# Reading the interface between a minibinder and HPr

The surface of the phosphocarrier protein HPr from Bacillota that this binder covers is built mostly from helices and their adjoining loops, with a short stretch of strand. It mixes nonpolar, polar and charged side chains. The binder is an 85-residue minibinder with an N-terminal loop and three helices.

Target sequence: MKKVRITLNRDEGLHARAASLFVKKASRYLSDIKIVKENNEYEAKSILGIMSLGAIQGDQITLVASGEDEEDAIYELSSFLQKNV

Starting binder sequence: NLPPENRETEEDLAELLEMAEAKLAAAPGKRGEFRRDLEAAIAEYEEYYEKSRGNARDSAREALRFLRLAHQMAVAFEEAERRAQ

Backbone model:
Amino acid sequence: MKKVRITLNRDEGLHARAASLFVKKASRYLSDIKIVKENNEYEAKSILGIMSLGAIQGDQITLVASGEDEEDAIYELSSFLQKNV
Amino acid sequence: NLPPENRETEEDLAELLEMAEAKLAAAPGKRGEFRRDLEAAIAEYEEYYEKSRGNARDSAREALRFLRLAHQMAVAFEEAERRAQ
Repeated sequence: MKKVRITLNRDEGLHARAASLFVKKASRYLSDIKIVKENNEYEAKSILGIMSLGAIQGDQITLVASGEDEEDAIYELSSFLQKNV
Repeated sequence: NLPPENRETEEDLAELLEMAEAKLAAAPGKRGEFRRDLEAAIAEYEEYYEKSRGNARDSAREALRFLRLAHQMAVAFEEAERRAQ
């Protein structure tokens, strides 16, 4: 299991295009992938989960990956979030 | 941020709704849970929208468009499930 804490610094948050791309990228991995915000877990491979996150500027979220490719998943997905959210 | 009302923005929304529909269809036992999560997210984004300006406000408006349509889908899936029983 690998996890990384990310603070959202962009005022745009997780907009539609970024959310779609994130879910597609997450779905490529075999790992179970979740985002944790305020003690709630959201499935990273689900657009319903990602859009329900309510991720806005200043929020702190934790990306969690568990599985064979967890390190690759954490690296790509955290890099994507830091660049786009 | 994406400009309002362009082809790319509408294509992004359509893709998000297709992903949401696929998730709802694949998880009949969880549709009520998804609906409630969407209701909570709508309330959070509505509050954020009222407090926001500029890009953050535009982003919140786009998220709300998706969330409200996905909520209508979840309600429709629950209704269809109820009638099939």

Every structure and change in binding described here is a computational prediction, not an observation. Each step makes one or more swaps in the parent sequence, meaning the best design so far, and is compared with it. Swaps are always in the binder, and HPr residues are marked as the target's.

## Side chains of helices 1 and 2

Step 1. Is binding predicted to be tighter or looser after Met19→Val + Leu24→Phe?

Result: Looser. Helix 1 receives a β-branched valine, which generally suits helices less than methionine does, and a bulkier ring at position 24. Neither design can be placed reliably on the target, so contacts cannot explain the loss. Both swaps are dropped.

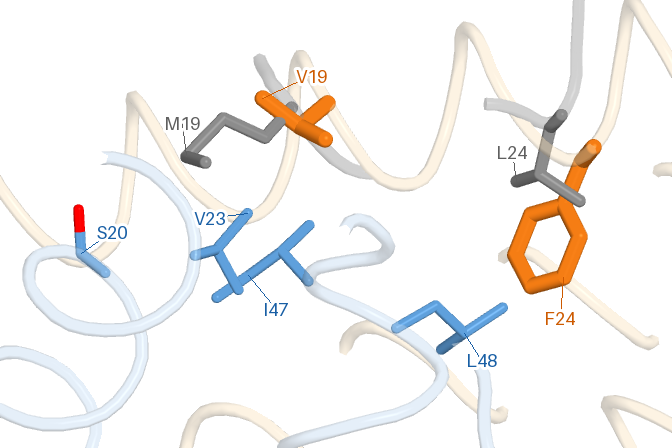
Met19→Val + Leu24→Phe, with old side chains in gray, new ones in orange, and target Ser20, Val23, Ile47 and Leu48 in blue. Dashes in these pictures mark polar contacts in a single prediction; a bond that most other predictions lack is treated as absent in the text.

Step 2. What does Ala20→Leu + Asp37→Asn do to predicted target engagement?

Result: Probably weaker engagement. One swap adds bulk to helix 1 and the other removes a negative charge from helix 2. The binding geometry is uncertain before and after, and neither swap can be blamed alone. The parent sequence stays.

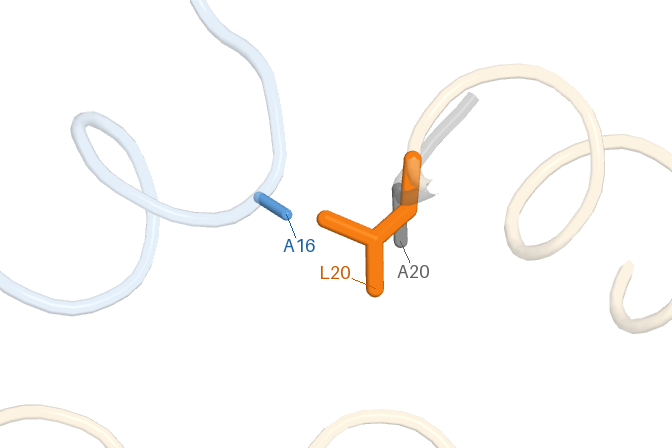
Ala20→Leu near target Ala16, with the old binder laid onto the new pose.

Step 3. Could Glu44→Phe boost affinity for the target?

Result: Yes, predicted binding improves greatly. With glutamate in this helix 2 position, the binder has no dependable placement. With phenylalanine it settles, and the ring rests against target Gly54 and Ile56. Glycine leaves its backbone exposed and isoleucine offers hydrocarbon, so this patch probably suits a flat, nonpolar ring much better than a carboxylate that must shed water. Phe44 is carried forward.

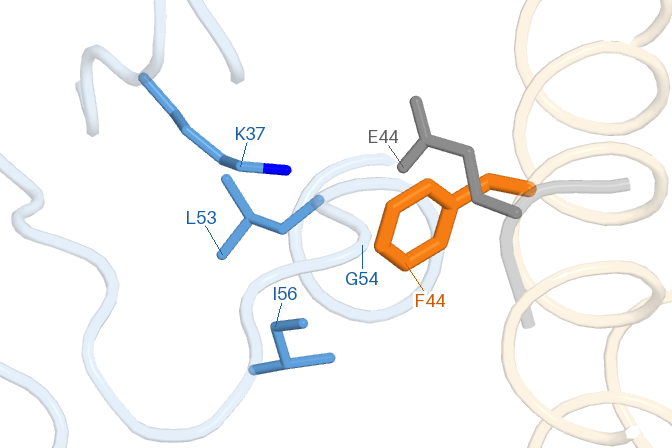
Glu44→Phe with target Lys37, Leu53, Gly54 and Ile56.

## Around target Met51 and along the binder's helices

Step 4. How does the Phe66→His variant compare with the parent sequence in computed affinity?

Result: It falls far short. Phe66, in helix 3, lies against target Met51, whereas the histidine variant has no reliable placement. Methionine's flexible, sulfur-bearing chain pairs well with aromatic rings, and the smaller, more polar histidine is probably a poor substitute. Phe66 stays.

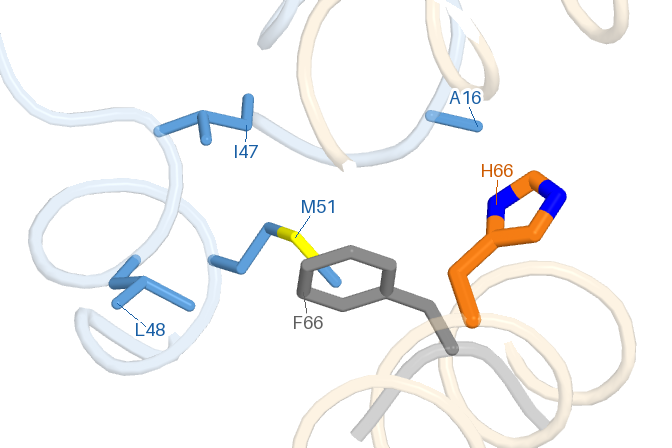
Phe66→His with target Ala16, Ile47, Leu48 and Met51.

Step 5. Does Leu16→Phe make a better, worse or equivalent binder?

Result: A far worse binder, by prediction. Leu16 reaches from helix 1 to target Ala16, Ser20, Ile47 and Met51. Phenylalanine is also nonpolar, yet it leaves the complex poorly defined. A rigid ring may simply not fit among so many neighbours. The swap is dropped.

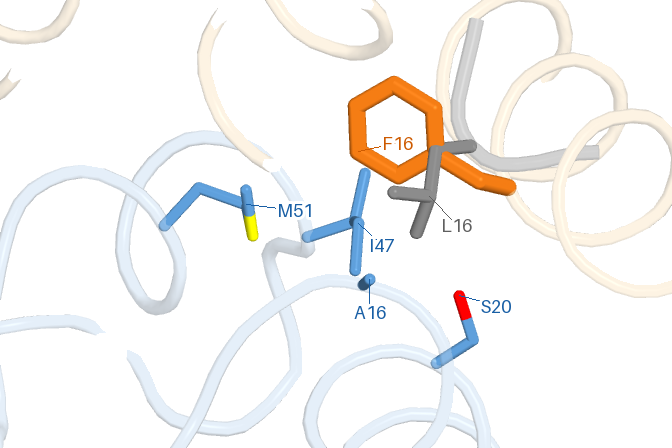
Leu16→Phe with target Ala16, Ser20, Ile47 and Met51.

Step 6. How is Glu81→Tyr expected to affect complex formation?

Result: Complex formation is predicted to be strongly disfavoured. Glu81 sits near the end of helix 3 and makes no lasting contact with the target, yet the tyrosine variant loses its well-defined position on HPr. The contacts do not explain this. Glu81 stays.

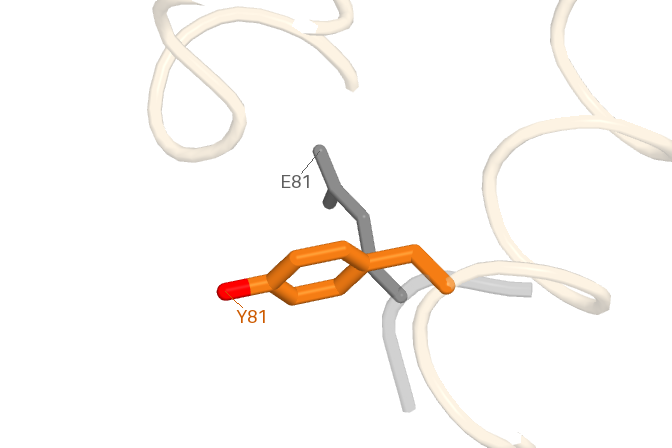
Glu81→Tyr, with no target residue close enough to be drawn.

## Beside target Leu48, Gly54 and Lys24

Step 7. Is modelled binding tighter or looser after Phe34→Pro + Tyr45→Ala?

Result: Much looser. In the parent sequence, Phe34 meets target Leu48 and Tyr45 covers target Gly54. The variant loses both rings and cannot be placed with confidence. Proline may also distort helix 2, since it lacks a backbone hydrogen-bond donor. Either swap could be responsible, and neither is kept.

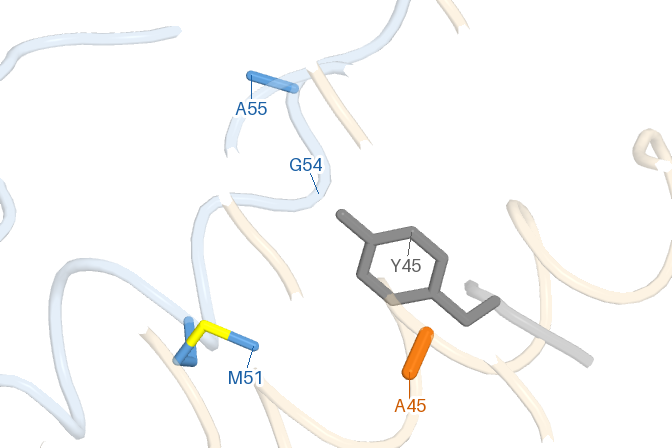
Tyr45→Ala with target Met51, Gly54 and Ala55, the variant laid onto the earlier design's pose.

Step 8. What is the predicted consequence of Glu15→Tyr for target engagement?

Result: Probably weaker engagement. Glu15, in helix 1, forms a salt bridge with target Lys24. Tyrosine still leans on that lysine but has no charge to offer, which suggests that packing alone does not replace the ion pair. Glu15 stays.

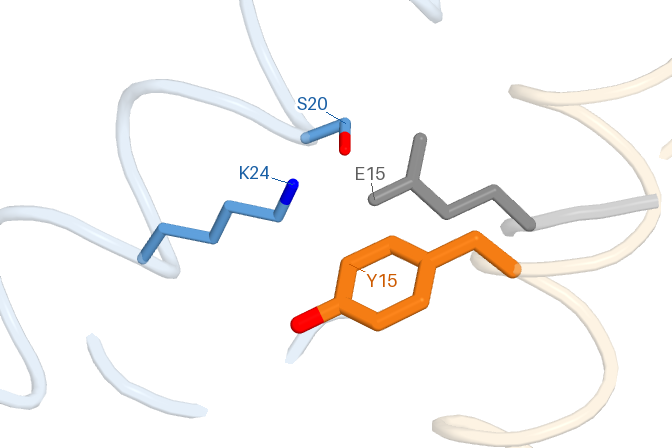
Glu15→Tyr with target Ser20 and Lys24.

Step 9. Could Tyr45→Phe strengthen the binder's hold on the target?

Result: No, it is predicted to reduce binding. The swap removes only a hydroxyl group, and both rings lie against target Gly54, so the contacts give no clear reason for the loss. Tyr45 stays.

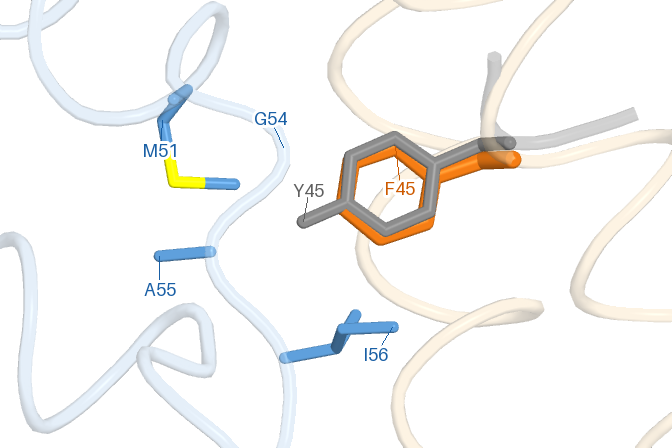
Tyr45→Phe with target Met51, Gly54, Ala55 and Ile56.

Step 10. How does Lys23→Leu + Leu67→His compare with the parent sequence in predicted affinity?

Result: It falls short. In helix 1, Leu23 keeps the lysine's contacts with target Ser46 and Leu48 but loses its salt bridge to target Glu43. In helix 3, His67 still touches target Met51 and adds hydrogen bonds to that residue's backbone and to target Ser52. Target Leu48 also trades binder Leu38 for Phe66 as a partner. The new bonds may not repay the lost ion pair and the cost of burying a polar ring, though the effects cannot be separated. Both swaps are dropped.

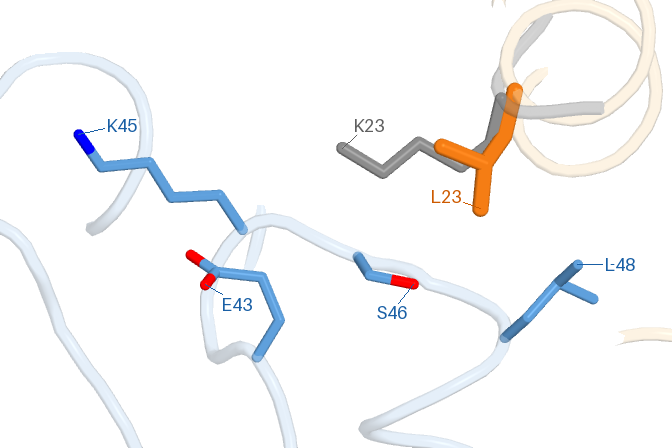
Lys23→Leu with target Glu43, Lys45, Ser46 and Leu48.

## The target's stretch from Asp11 to Arg17

Step 11. Is the Glu8→Tyr variant a better binder, a worse one or equivalent?

Result: Equivalent, as computed. Glu8, in the N-terminal loop, lies along target Arg17 and forms a salt bridge with it. Tyrosine meets target Ala16 instead. Binder Glu15 gains packing against target Lys24, while binder Leu16 loses touch with target Ala16. Gains and losses appear to cancel, and the swap is not kept.

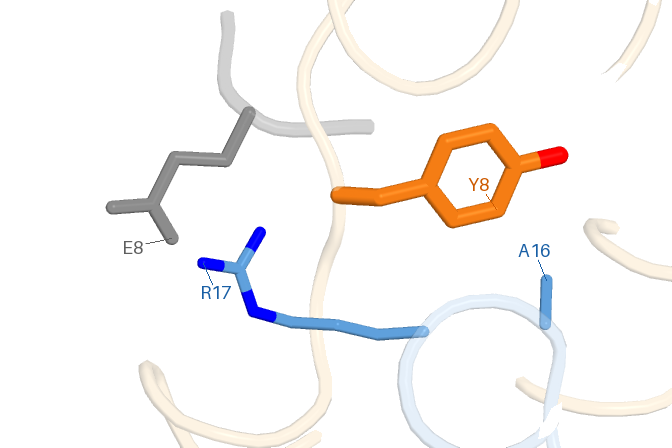
Glu8→Tyr with target Ala16 and Arg17.

Step 12. What should Asn55→Lys do to complex formation?

Result: It is predicted to leave complex formation about the same. Asn55, in helix 3, touches target Asp11, whereas lysine reaches target Glu12 and forms a salt bridge. An ion pair open to water often yields little, which may be the case here. Asn55 stays.

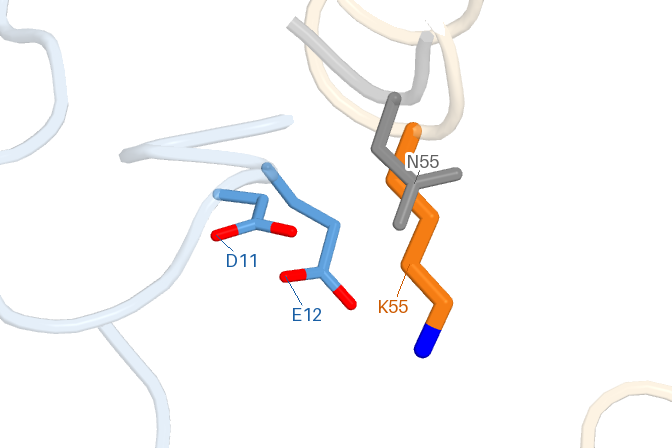
Asn55→Lys with target Asp11 and Glu12.

Step 13. Is tighter or looser binding expected after Glu8→Leu?

Result: Tighter. Like tyrosine, leucine gives up the salt bridge to target Arg17 and takes over from binder Leu16 against target Ala16. This time the rest of the binder's loop also engages: Leu2 contacts target Glu12, Asn6 hydrogen-bonds to it, and Glu5 makes a backbone hydrogen bond to target Arg17. Since tyrosine reaches the same alanine without benefit, the gain may come from the smaller leucine letting the loop settle. Leu8 is carried forward.

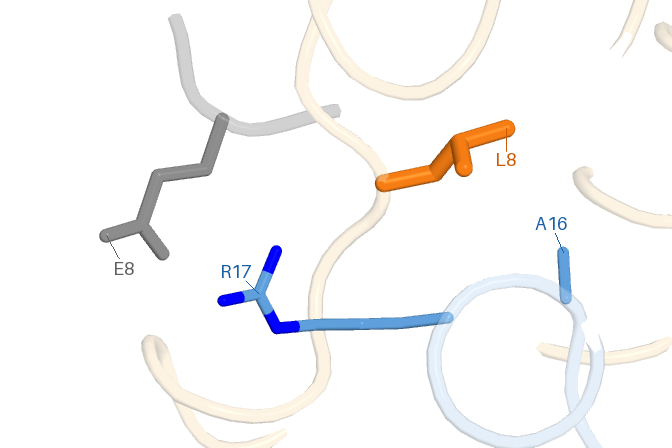
Glu8→Leu with target Ala16 and Arg17, the old binder laid onto the new pose.

## Along the target from Glu41 to Ile56

Step 14. How does Tyr48→Leu bear on modelled target engagement?

Result: Engagement probably weakens. Tyr48, in helix 2, rests on target Ile56, which the shorter leucine only grazes. Binder Met19 also loses contact with target Val23. The position seems to need the reach of a ring, and Tyr48 stays.

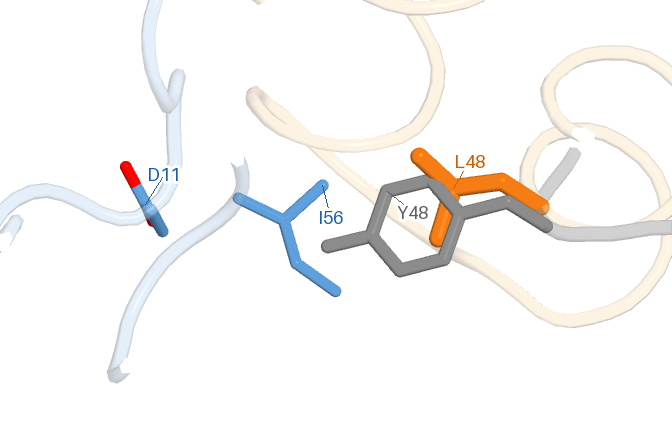
Tyr48→Leu with target Asp11 and Ile56.

Step 15. Could Leu16→Met + Asp37→Arg boost binding?

Result: Yes, the prediction is for stronger binding. In this parent sequence Leu16 touches target Ser20 and Ile47; methionine keeps both and also reaches target Met51. Its unbranched chain may adapt to a space that phenylalanine does not fit. Asp37 hardly reaches target Ser52, while arginine hydrogen-bonds to the backbone of target Glu41 and lies against target Tyr42. Binder Met19 and Lys23 lose contact with target Val23 and Leu48, respectively. This step cannot divide the credit, and both swaps are carried forward.

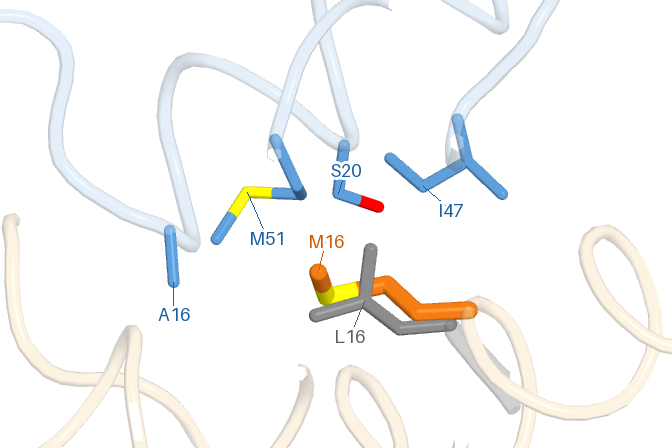
Leu16→Met with target Ala16, Ser20, Ile47 and Met51.

## The target's loops and strand

Step 16. How does Glu5→Arg compare with the parent sequence in expected affinity?

Result: It matches closely. Glu5 makes a backbone hydrogen bond to target Arg17. Arginine instead forms a salt bridge with target Glu12, but also approaches the like charge of target Arg10. Binder Met16 gains contact with target Ala16, while binder Leu2 and Asn6 lose their packing on target Glu12 and His15. These changes plausibly offset one another, and Glu5 stays.

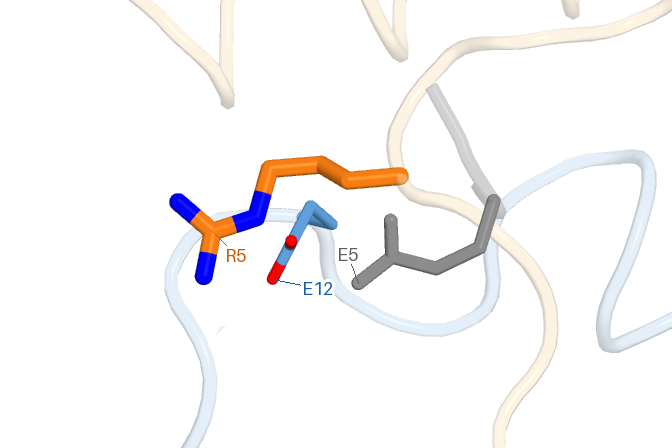
Glu5→Arg with target Glu12, the old binder laid onto the new pose.

Step 17. In the present parent sequence, is Tyr45→Phe better, worse or equivalent?

Result: Equivalent in predicted binding. Either ring again covers target Gly54. The same swap is unfavourable in step 9, so the hydroxyl's value seems to depend on the rest of the binder in a way these contacts do not reveal. Tyr45 stays.

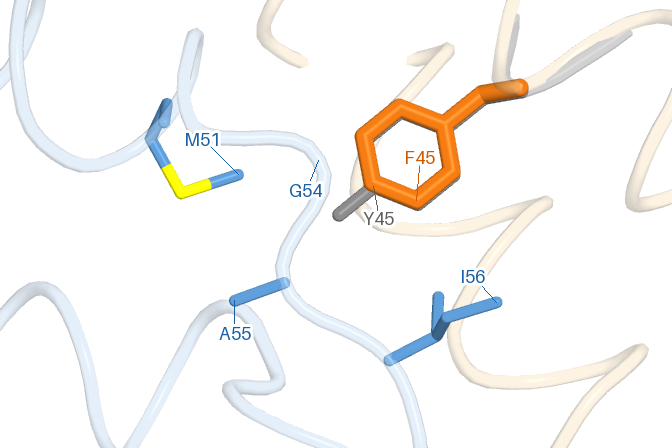
Tyr45→Phe with target Met51, Gly54, Ala55 and Ile56.

Step 18. What is the effect of Ala63→Tyr on complex formation?

Result: Complex formation is predicted to be essentially unaffected. Ala63, in helix 3, just brushes target Met51. Tyrosine contacts target His15, Ala16 and Met51 and hydrogen-bonds to the backbone of target Leu14. Binder Leu8 and Asp12 gain packing on target Arg17, and binder Asn6 exchanges its hydrogen bond to target Glu12 for a backbone one to target His15. However, binder Arg37 leaves target Tyr42, and binder Asn55 loses a hydrogen bond to target Asp11. The larger ring appears to redistribute contacts without net benefit and is not kept.

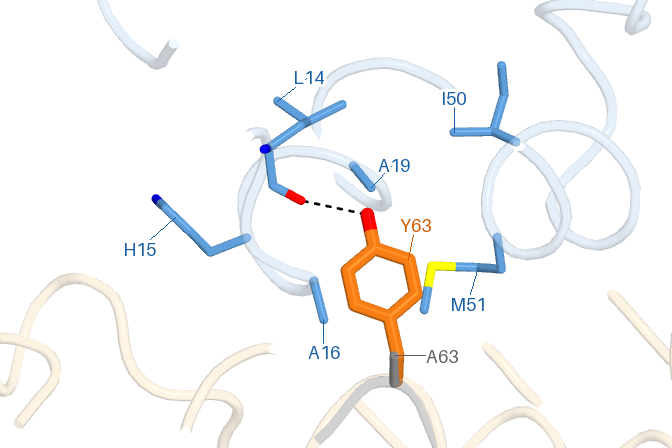
Ala63→Tyr with target Leu14, His15, Ala16, Ala19, Ile50 and Met51.

Step 19. Is computed binding tighter or looser after Arg37→Asp?

Result: Neither, really. Restoring aspartate gives up the hydrogen bond to target Glu41 and the contact with target Tyr42, leaving a marginal touch on target Ser52. Those arginine contacts therefore seem to add little, which points to Met16 as the main source of the gain in step 15. The parent sequence keeps Arg37.

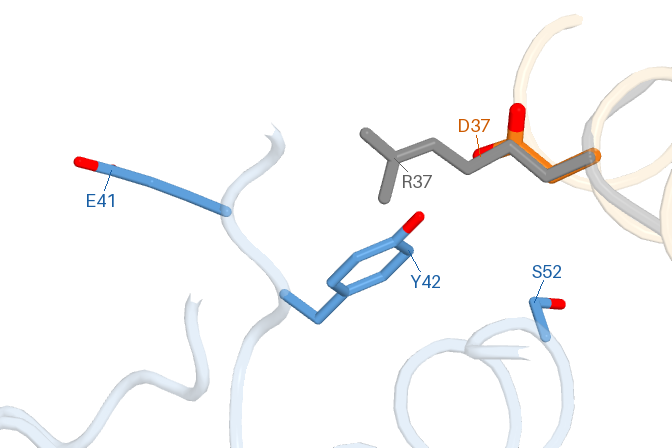
Arg37→Asp with target Glu41, Tyr42 and Ser52.

## The whole interface

The best design overall is the one from step 15, carrying Glu8→Leu + Leu16→Met + Asp37→Arg + Glu44→Phe. It is predicted to bind far better than the starting sequence, and its interface is modelled with confidence.

Final binder sequence: NLPPENRLTEEDLAEMLEMAEAKLAAAPGKRGEFRRRLEAAIAFYEEYYEKSRGNARDSAREALRFLRLAHQMAVAFEEAERRAQ

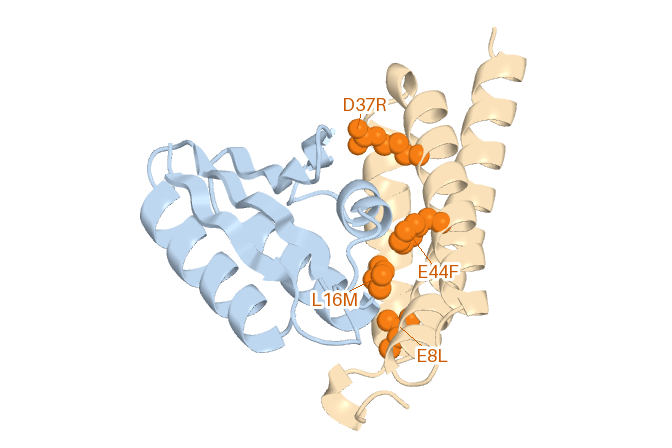
The whole final complex, with the target in pale blue, the binder in pale orange and the side chains that differ from the start as orange spheres.

The predictions favour a binder that covers two largely nonpolar patches. Target Gly54 and Ile56 take aromatic rings from binder positions 44, 45 and 48, with Phe44 giving the largest gain. Target Ile47, Leu48 and Met51 take hydrophobic side chains from all three helices, notably a flexible methionine at binder position 16 and phenylalanine at 66, accompanied by Phe34 and Leu67.

Around these patches, the predictions favour leucine at binder position 8 against target Ala16 and glutamate at 15 opposite target Lys24. Binder positions 5, 37, 55 and 63 tolerate the alternatives tried, but new salt bridges or hydrogen bonds there bring no clear benefit.

They argue against glutamate at binder position 44, a rigid ring at 16, a polar ring at 66 and a shorter side chain at 48. They also disfavour tyrosine at 81, even though the glutamate it replaces has no steady contact with the target.